# Side-chain substitutions in a minibinder against a HEAT repeat protein

A proline in a loop between helices was the most distinctive residue of this site. It lay near a tryptophan at one end of a surface that ran across a helix rich in charged and polar side chains to an aromatic and acidic patch at the other. The target was a HEAT repeat protein from Micromonosporaceae, possibly a single domain of it, and the binder was a helical miniprotein of 77 residues. All structures and binding effects described here were predicted by computation, and none was measured in a laboratory.

Target sequence: MPRPDPPPSALAAATSPDWATRAQAAQQLAPWADRDDIAAILSELVLDTGDTFVTESACVALLERGDVHGIRLIARAIVKLDYLVARVAANAEYPVYSSHIDHIYEAVSRHLLPNGPVHEVLNTCNTLSQDPDTDTAAGAAELLQWVRPWA

Starting binder sequence: MSYYRHRLAENLKPLITMAENDLSPELRSAAEALIEKAERALDEDNDDFTEEDYEELKGEVFDLNIVIAMAIRRARQ

Structure prediction before any mutation:
């Protein structure tokens, strides 16, 4: 009955200086995305400052869960990226996050098209757009806009 | 080899896979042209492949992937 804890090696791998190791950590940790402590780690991997391959890998792993927990984390990441991009532009810094949204979009489109579960994801996004957490709701609304034309 | 070459090669795989479907002549021609363009950019002798080149080709591949994937989906509905 009790689910085992995530492997300690996967937790260590999530902060590796090696991008391939961080991407593998996302895949290994995604099954625990329903735990707040692991969700926080996965959120950092979606927003990885070193490599958008980590971003894509984390999103794919979260989408492959097939449940609300993966989609919620992606929704929250989209909103945080919108905020971070606006801050970088306002401060005239080189945009660390300039292409992350494109890679999230690609991961979502690859999961859903041509044969993926578009209606299931639409229904989840509709539910999450009413979530009391405003970041979740806003991110789900943006995902809904992406996915609706694919229905 | 370079990170950006690896990334483009991964982005290209869905397009190659979808091009195996029965596409309209226009979409097949577009897919074949973009695959050939991307494969030339990926040539190991191409020392001029930059992050900027990657971003441009990635955008083209993403855009075409969506168009083709939607065409496949609609044909199956």
């Amino acid at each position: 009955m009790p689910r085992p804890d995530p492997p300690p090696s996967a937790l260590a791998a999530a902060t590796s200086p090696d991008w391939a190791t961080r991407a593998q950590a996302a895949q290994q940790l995604a099954p625990w995305a329903d735990r707040d402590d692991i969700a926080a780690i996965l959120s950092e991997l979606v927003l990885d400052t070193g490599d958008t391959f980590v971003t894509e890998s984390a999103c794919v792993a979260l989408l492959e869960r097939g449940d609300v927990h993966g989609i919620r984390l992606i929704a929250r990441a989209i909103v945080k990226l919108d905020y971070l991009v606006a801050r970088v532009a306002a401060n005239a810094e080189y945009p660390v996050y300039s292409s992350h949204i494109d890679h999230i979009y690609e991961a979502v489109s690859r999961h859903l098209l041509p044969n993926g579960p578009v209606h299931e994801v639409l229904n989840t996004c509709n539910t999450l757009s009413q979530d009391p957490d405003t970041d979740t709701a806003a991110g789900a609304a943006e995902l809904l806009q992406w996915v609706r034309p694919w229905a | 080899m370079s990170y950006y070459r690896h990334r483009l090669a991964e982005n290209l795989k869905p397009l190659i896979t979808m091009a195996e479907n029965d596409l309209s002549p226009e979409l097949r021609s577009a897919a074949e042209a973009l695959i050939e363009k991307a494969e030339r950019a990926l040539d190991e002798d191409n020392d001029d492949f930059t992050e900027e080149d990657y971003e441009e080709l990635k955008g083209e591949v993403f855009d075409l992937n969506i168009v083709i994937a939607m065409a496949i989906r609609r044909a199956r509905q």

The starting binder used two helices. On helix 1, Y3 packed against target W19 and D51 and hydrogen-bonded to D51, while R7 lay on target F53 and formed a salt bridge with E56. On helix 3, K58 met target H103, F62 met E106 and I66 met Y105. Further along, binder A69, M70 and I72 covered the target's L113, W150 and the loop proline, P114. Binder R73 hydrogen-bonded to the target backbone, and R76 to target N115. Each mutant was made from the current lead, initially this design, and compared with it. Substitutions always refer to the binder.

Mutant 1. F62->Y + R73->W made predicted binding much weaker. F62 had packed against target E106. R73 had hydrogen-bonded to the backbone of target P114 and W150 while resting on P114 and V118. The mutant had no reliable pose, so its new contacts could not be read. Tryptophan lacks the flexible reach and multiple donors of arginine, which may have mattered, but the added hydroxyl at position 62 could also have contributed.

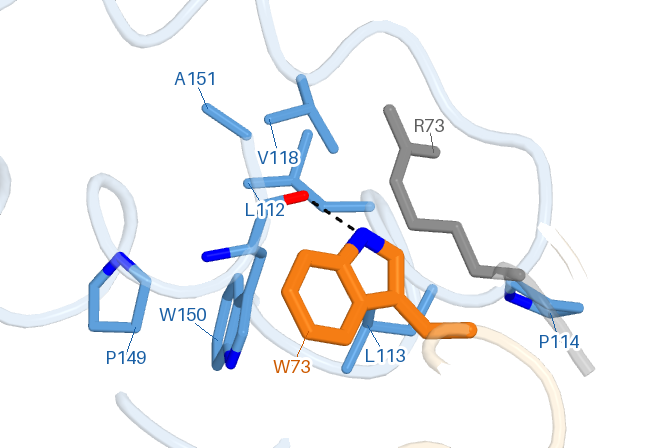
R73->W is shown near target P114, V118 and W150, with the old side chain in gray, the new one in orange and target residues in blue. Throughout, dashed lines are the polar contacts of just the one model drawn; the text counts only contacts that most of the models share.

Mutant 2. With M1->G + Y54->F, predicted binding was far weaker, and the binder could not be placed with confidence. Neither M1, at the chain's start, nor Y54, on helix 3, had made a steady contact with the target. The contacts did not explain this loss.

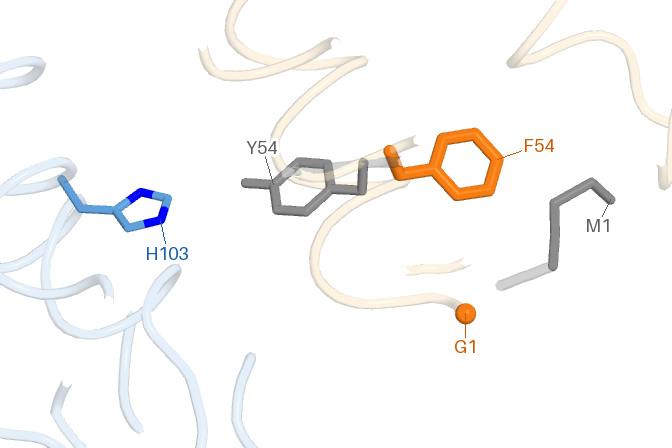
M1->G + Y54->F is shown with target H103, the mutant overlaid on the earlier design's pose.

Mutant 3. R73->Q alone sharply weakened predicted binding. No dependable pose remained, and this time the loss belonged to a single position. Glutamine can donate hydrogen bonds, but it is shorter than arginine and neutral. It probably could not span the backbone carbonyls of target P114 and W150 while also lying against V118.

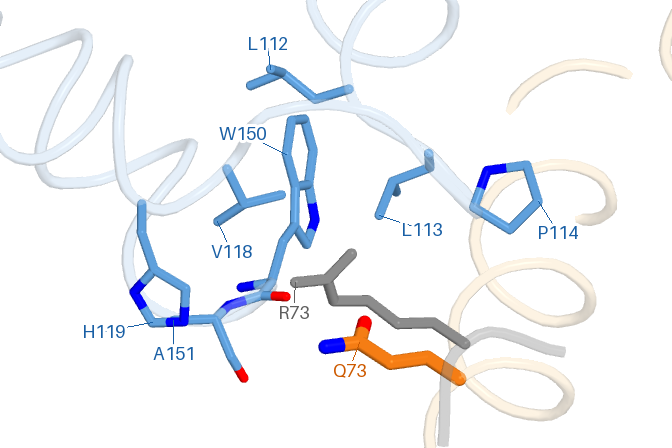
R73->Q is shown near target P114, V118 and W150, overlaid on the earlier design's pose.

Mutant 4. R7->E + K58->R gave much weaker predicted binding. R7 had paired with target E56 and packed on F53, and K58 had touched and hydrogen-bonded to target H103. The mutant's position on the target was unresolved. Placing a carboxylate beside E56 would turn attraction into repulsion, which made R7->E a likelier cause than the charge-preserving change at 58, although the pair did not separate them.

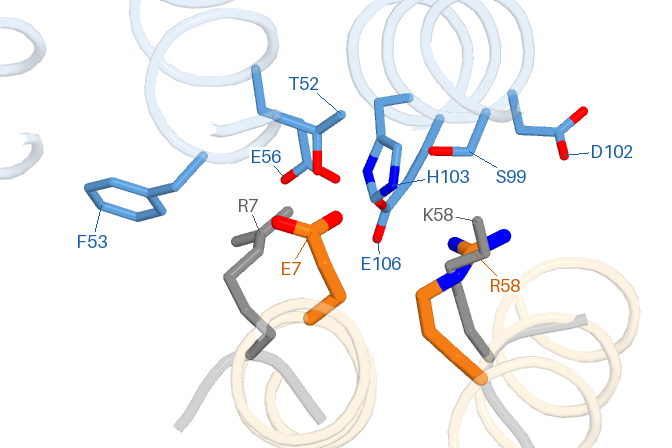
R7->E + K58->R is shown near target F53, E56, H103 and E106, overlaid on the earlier design's pose.

Mutant 5. Predicted binding fell steeply with R7->Y + R73->Y. Both arginines gave way to a neutral ring, and no convincing complex emerged. Tyrosine might in principle pack on target F53 or P114, but it could not form the salt bridge to E56, and its lone hydroxyl was probably a poor replacement for the backbone bonds of R73. Either change might have been enough.

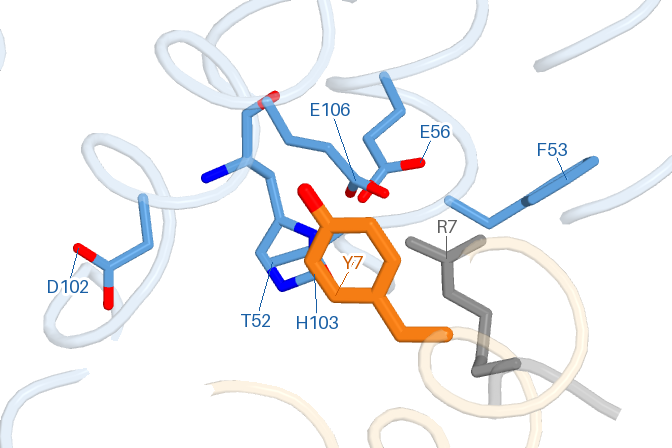
R7->Y is shown near target F53 and E56, overlaid on the earlier design's pose.

Mutant 6. Y3->R, by itself, left predicted binding much weaker. The tyrosine had packed against target W19 and D51 and hydrogen-bonded to D51. Arginine might seem a natural partner for an aspartate and a tryptophan, yet the mutant found no reliable pose. This suggested that the shape of the ring and the placement of its hydroxyl mattered more here than an opposite charge.

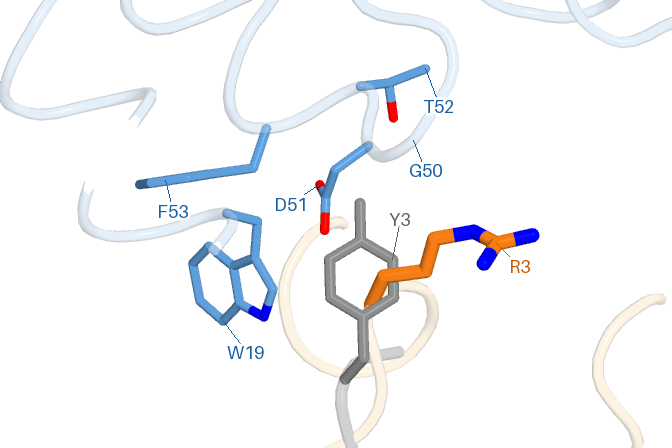
Y3->R is shown near target W19 and D51, overlaid on the earlier design's pose.

Mutant 7. I66->K + R73->H was predicted to bind far more weakly. I66 had packed against target Y105, and lysine put a charge into that nonpolar contact. Histidine at 73 was probably too short to bridge the target backbone as arginine had. With no trustworthy pose and both changes present, the blame could not be divided.

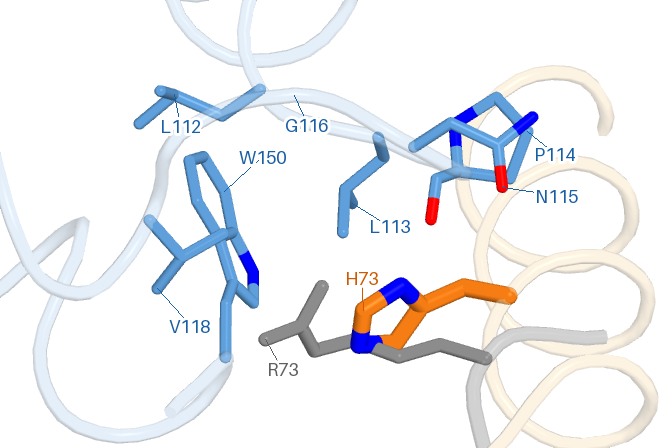
R73->H is shown near target L113, P114, V118 and W150.

Mutant 8. R5->K + R73->H also produced a large drop in predicted binding, again without a settled pose. R5, on helix 1, had no steady target contact, and lysine preserved its charge. The more plausible cause was therefore the loss of the R73 bonds to target P114 and W150.

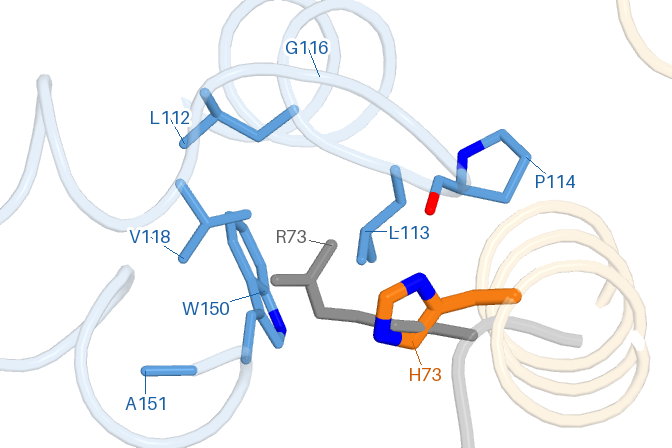
R73->H is shown with target P114, G116, V118 and W150.

Mutant 9. For R7->L + E51->L, predicted binding was much weaker. Binder E51, on helix 3, had made no lasting contact with the target, whereas R7 had engaged target F53 and E56. The mutant could not be positioned reliably. Like the glutamate and tyrosine tried at 7, leucine offered E56 no positive partner, a plausible common cause, though each had come with a second substitution.

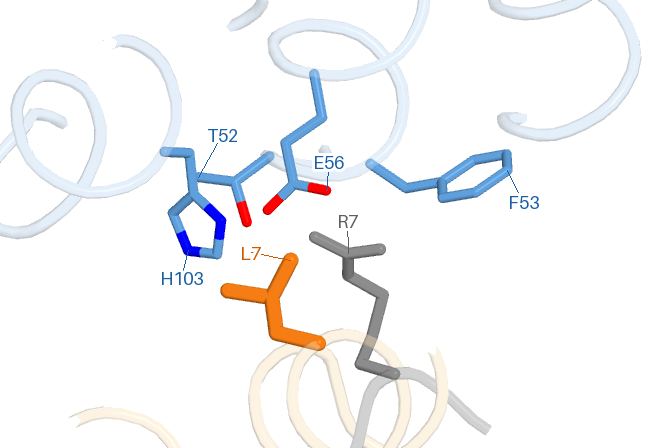
R7->L is shown near target F53 and E56, overlaid on the earlier design's pose.

Mutant 10. E10->N made predicted binding stronger. E10, on helix 1, had no steady contact, while N10 packed against target F53. Binder H6 also reached target W19, N11 hydrogen-bonded to E56, and F62 touched H103, although K58 lost its hydrogen bond to H103. Removing a negative charge near target E56 may have let helix 1 settle closer. This mutant became the current lead.

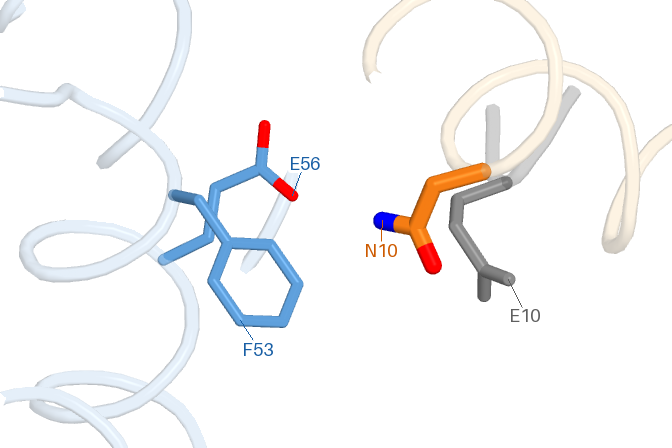
E10->N is shown beside target F53 and E56.

Mutant 11. K58->R + M70->L left predicted binding essentially unchanged. In the current lead, K58 formed a salt bridge with target D102 and packed on H103. R58 kept the packing, hydrogen-bonded to H103 and paired with E106 instead. L70 covered target L113 and W150 just as methionine had. Binder F62 gained target Y105 but lost D102, and A69 gained P114, while N10 and N11 let go of F53 and E56. Gains and losses apparently balanced, and neither substitution was kept.

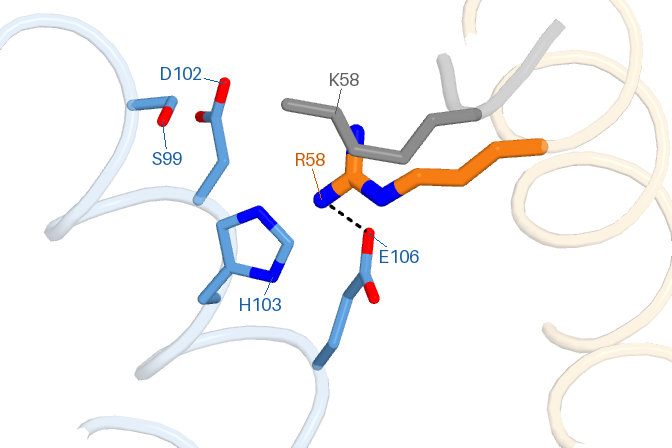
K58->R is shown among target D102, H103 and E106.

Mutant 12. M18->F + N65->F strengthened predicted binding. M18, on helix 1, had made no steady contact, but F18 packed against target P114, and aromatic rings sit well on proline. On helix 3, N65 gave up a hydrogen bond to target E106, and F65 lay against S109 and R110. Binder K58 gained a salt bridge to E106 and F62 picked up Y105 and S109, while H6, N10 and N11 lost their contacts with W19, F53 and E56. Greater burial around the loop probably outweighed these losses, though neither ring was tested alone. Both joined N10 in the current lead.

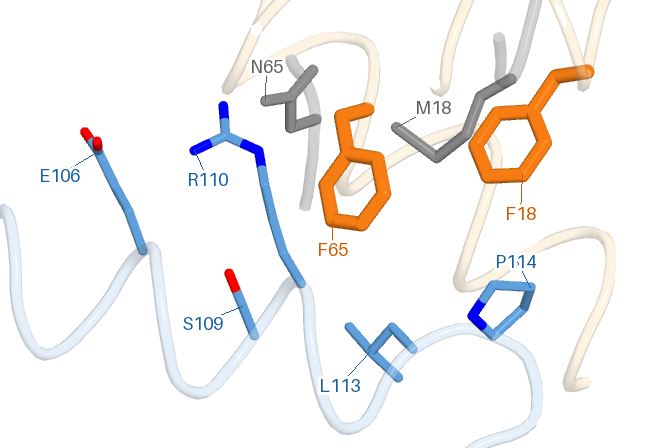
M18->F + N65->F is shown with target S109, R110, L113 and P114.

Mutant 13. I72->A + R73->K weakened predicted binding greatly, leaving no credible pose. I72 had packed on target P114, and alanine removed most of that side chain. Lysine kept the positive charge at 73 but lacked the broad guanidinium group that had bonded to the backbone of both P114 and W150. Charge alone may have been insufficient, although the lost packing at 72 clouded that reading.

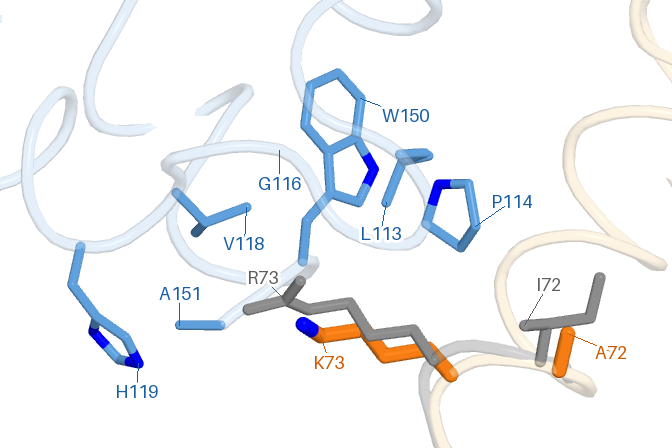
I72->A + R73->K is shown near target P114, V118 and W150, overlaid on the earlier design's pose.

Mutant 14. Much weaker predicted binding followed N11->H + R73->H. Here the binder took up a shifted pose. H73 still hydrogen-bonded to the backbone of target W150, but the bond to P114 and the packing on V118 were gone, and binder A69 came away from P114. N11 had only grazed target R110, and H11 merely brushed H103 and E106. The picture suggested that a shorter side chain at 73 could hold one side of this site but not both.

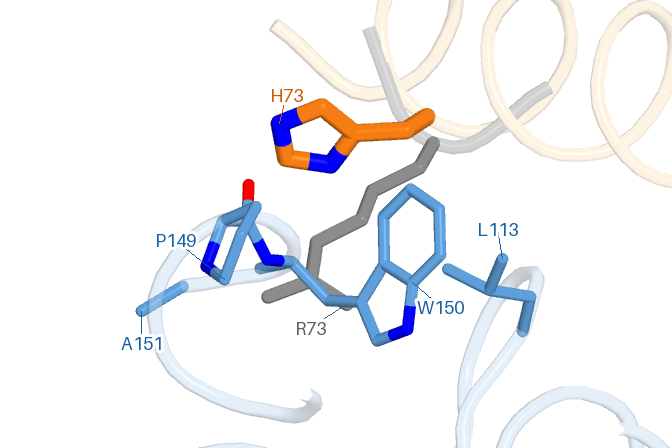
R73->H is shown near target L113, P149, W150 and A151, with the old binder overlaid on the new pose.

Mutant 15. Y3->R + Q77->Y was far weaker in predicted binding and had no well-defined pose. Q77, at the binder's end, had been only in slight contact with target W150 and A151. Y3 had still been holding target W19 and D51, and its replacement by arginine had already been damaging alone, so it probably accounted for this result too.

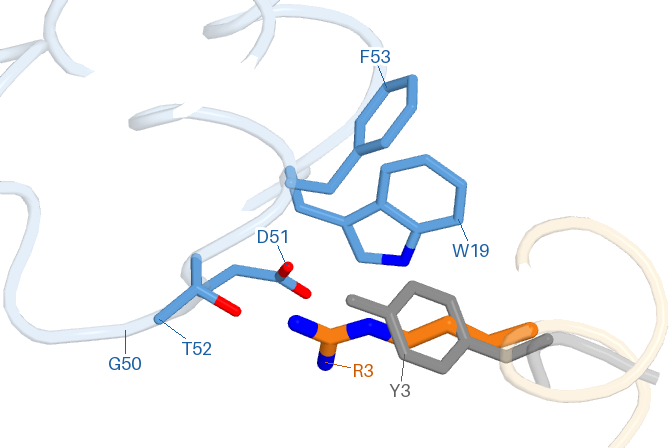
Y3->R is shown next to target W19 and D51, overlaid on the earlier design's pose.

Mutant 16. With I72->V + R73->N, predicted binding dropped a long way, and the binder's placement became uncertain. Valine trimmed the side chain that rested on target P114, and asparagine was shorter still than the glutamine tried at 73. An inability to reach the backbone of both P114 and W150 was the likelier explanation.

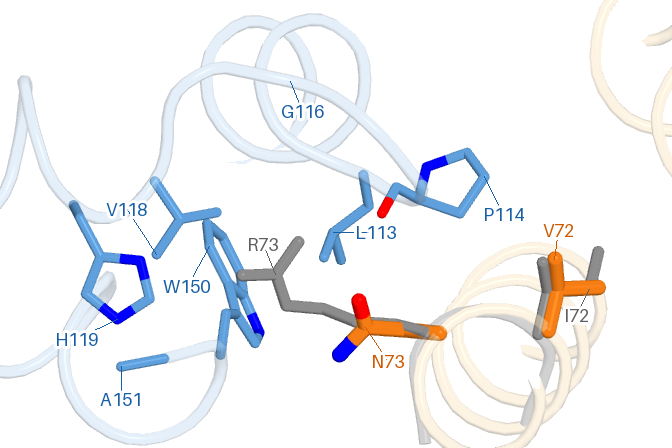
I72->V + R73->N is shown near target P114, V118 and W150, overlaid on the earlier design's pose.

Mutant 17. K58->R + F62->H gave stronger predicted binding. K58 had paired only with target E106, whereas R58 formed salt bridges with D102 and E106, hydrogen-bonded to H103 and packed on H103 and E106. H62 kept the packing on target Y105 and E106 and turned the contact with S109 into a hydrogen bond. Binder Y54 and E55 also engaged H103, and R74 bonded to the backbone of A151, while F65 lost S109. Both new side chains appeared to suit this polar helix. Since K58->R had brought no gain in mutant 11, with another partner and background, it could not take the credit alone. Both were carried into the current lead.

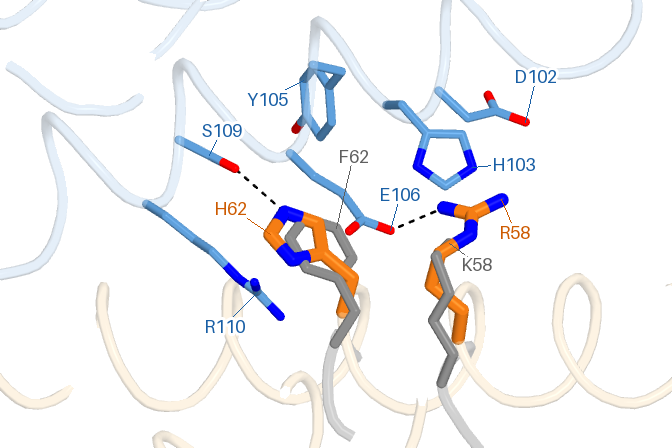
K58->R + F62->H is shown with target D102, H103, Y105, E106 and S109.

Mutant 18. N11->K + M70->L made no appreciable difference to predicted binding. K11 kept the backbone hydrogen bond between position 11 and target R110, packed on E106 and formed salt bridges with E56 and E106. It also brought a positive charge close to R110, which may have offset those gains, and binder Y54 lost its contact with H103. L70 again reproduced the packing on target L113 and W150. The current lead was retained.

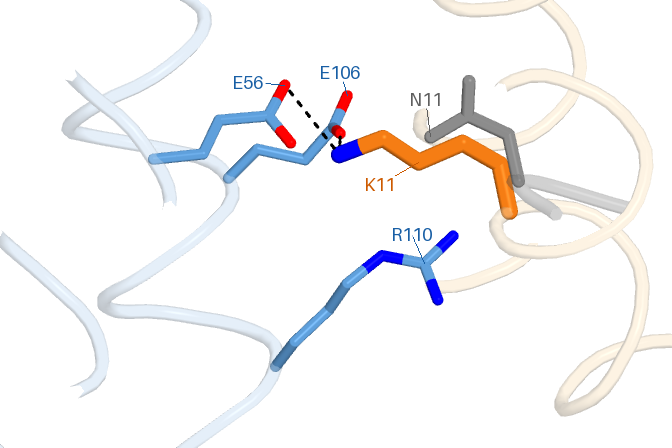
N11->K is shown among target E56, E106 and R110.

The best design was mutant 17, which carried E10->N + M18->F + K58->R + F62->H + N65->F. Its predicted binding was much stronger than that of the starting binder, and its interface was modelled with confidence.

Final binder sequence: MSYYRHRLANNLKPLITFAENDLSPELRSAAEALIEKAERALDEDNDDFTEEDYEELRGEVHDLFIVIAMAIRRARQ

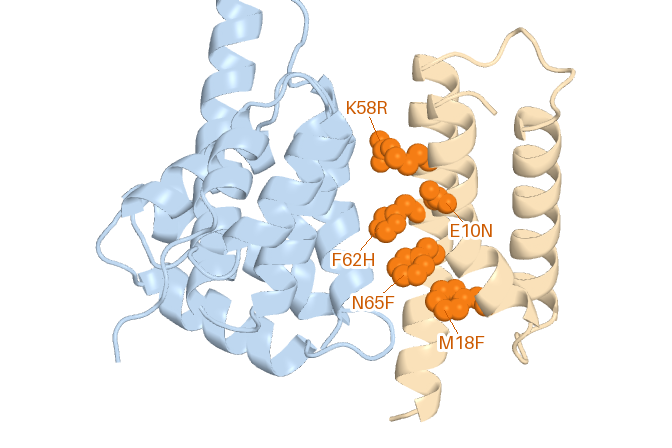
The whole final complex is shown with the target in pale blue, the binder in pale orange and the side chains that differ from the start as orange spheres.

The predictions favored a binder anchored at both ends of the site. At the loop end, they called for arginine at binder position 73, long enough to bond to the backbone of target P114 and W150. Every mutant that replaced it, whether with an aromatic, an amide or lysine, was predicted to bind much more weakly. Around it, the favored design covered target R110, L113, P114 and W150 with nonpolar side chains: phenylalanines at 18 and 65, isoleucines at 66 and 72, alanine at 69 and methionine at 70, where leucine also seemed acceptable. Binder R74 and R76 added hydrogen bonds at the rim. At the other end, the predictions favored tyrosine at 3 against target W19 and D51, arginine at 7 against D51, F53 and E56, and neutral asparagine over glutamate at 10. Between the anchors, they favored arginine at 58 together with histidine at 62, facing target D102, H103, E106 and S109. The changes to avoid were replacing R73, trading the ring at 3 for arginine and, on less direct evidence, removing the positive charge at 7. Extra salt bridges from position 11, close to target R110, came with no predicted benefit.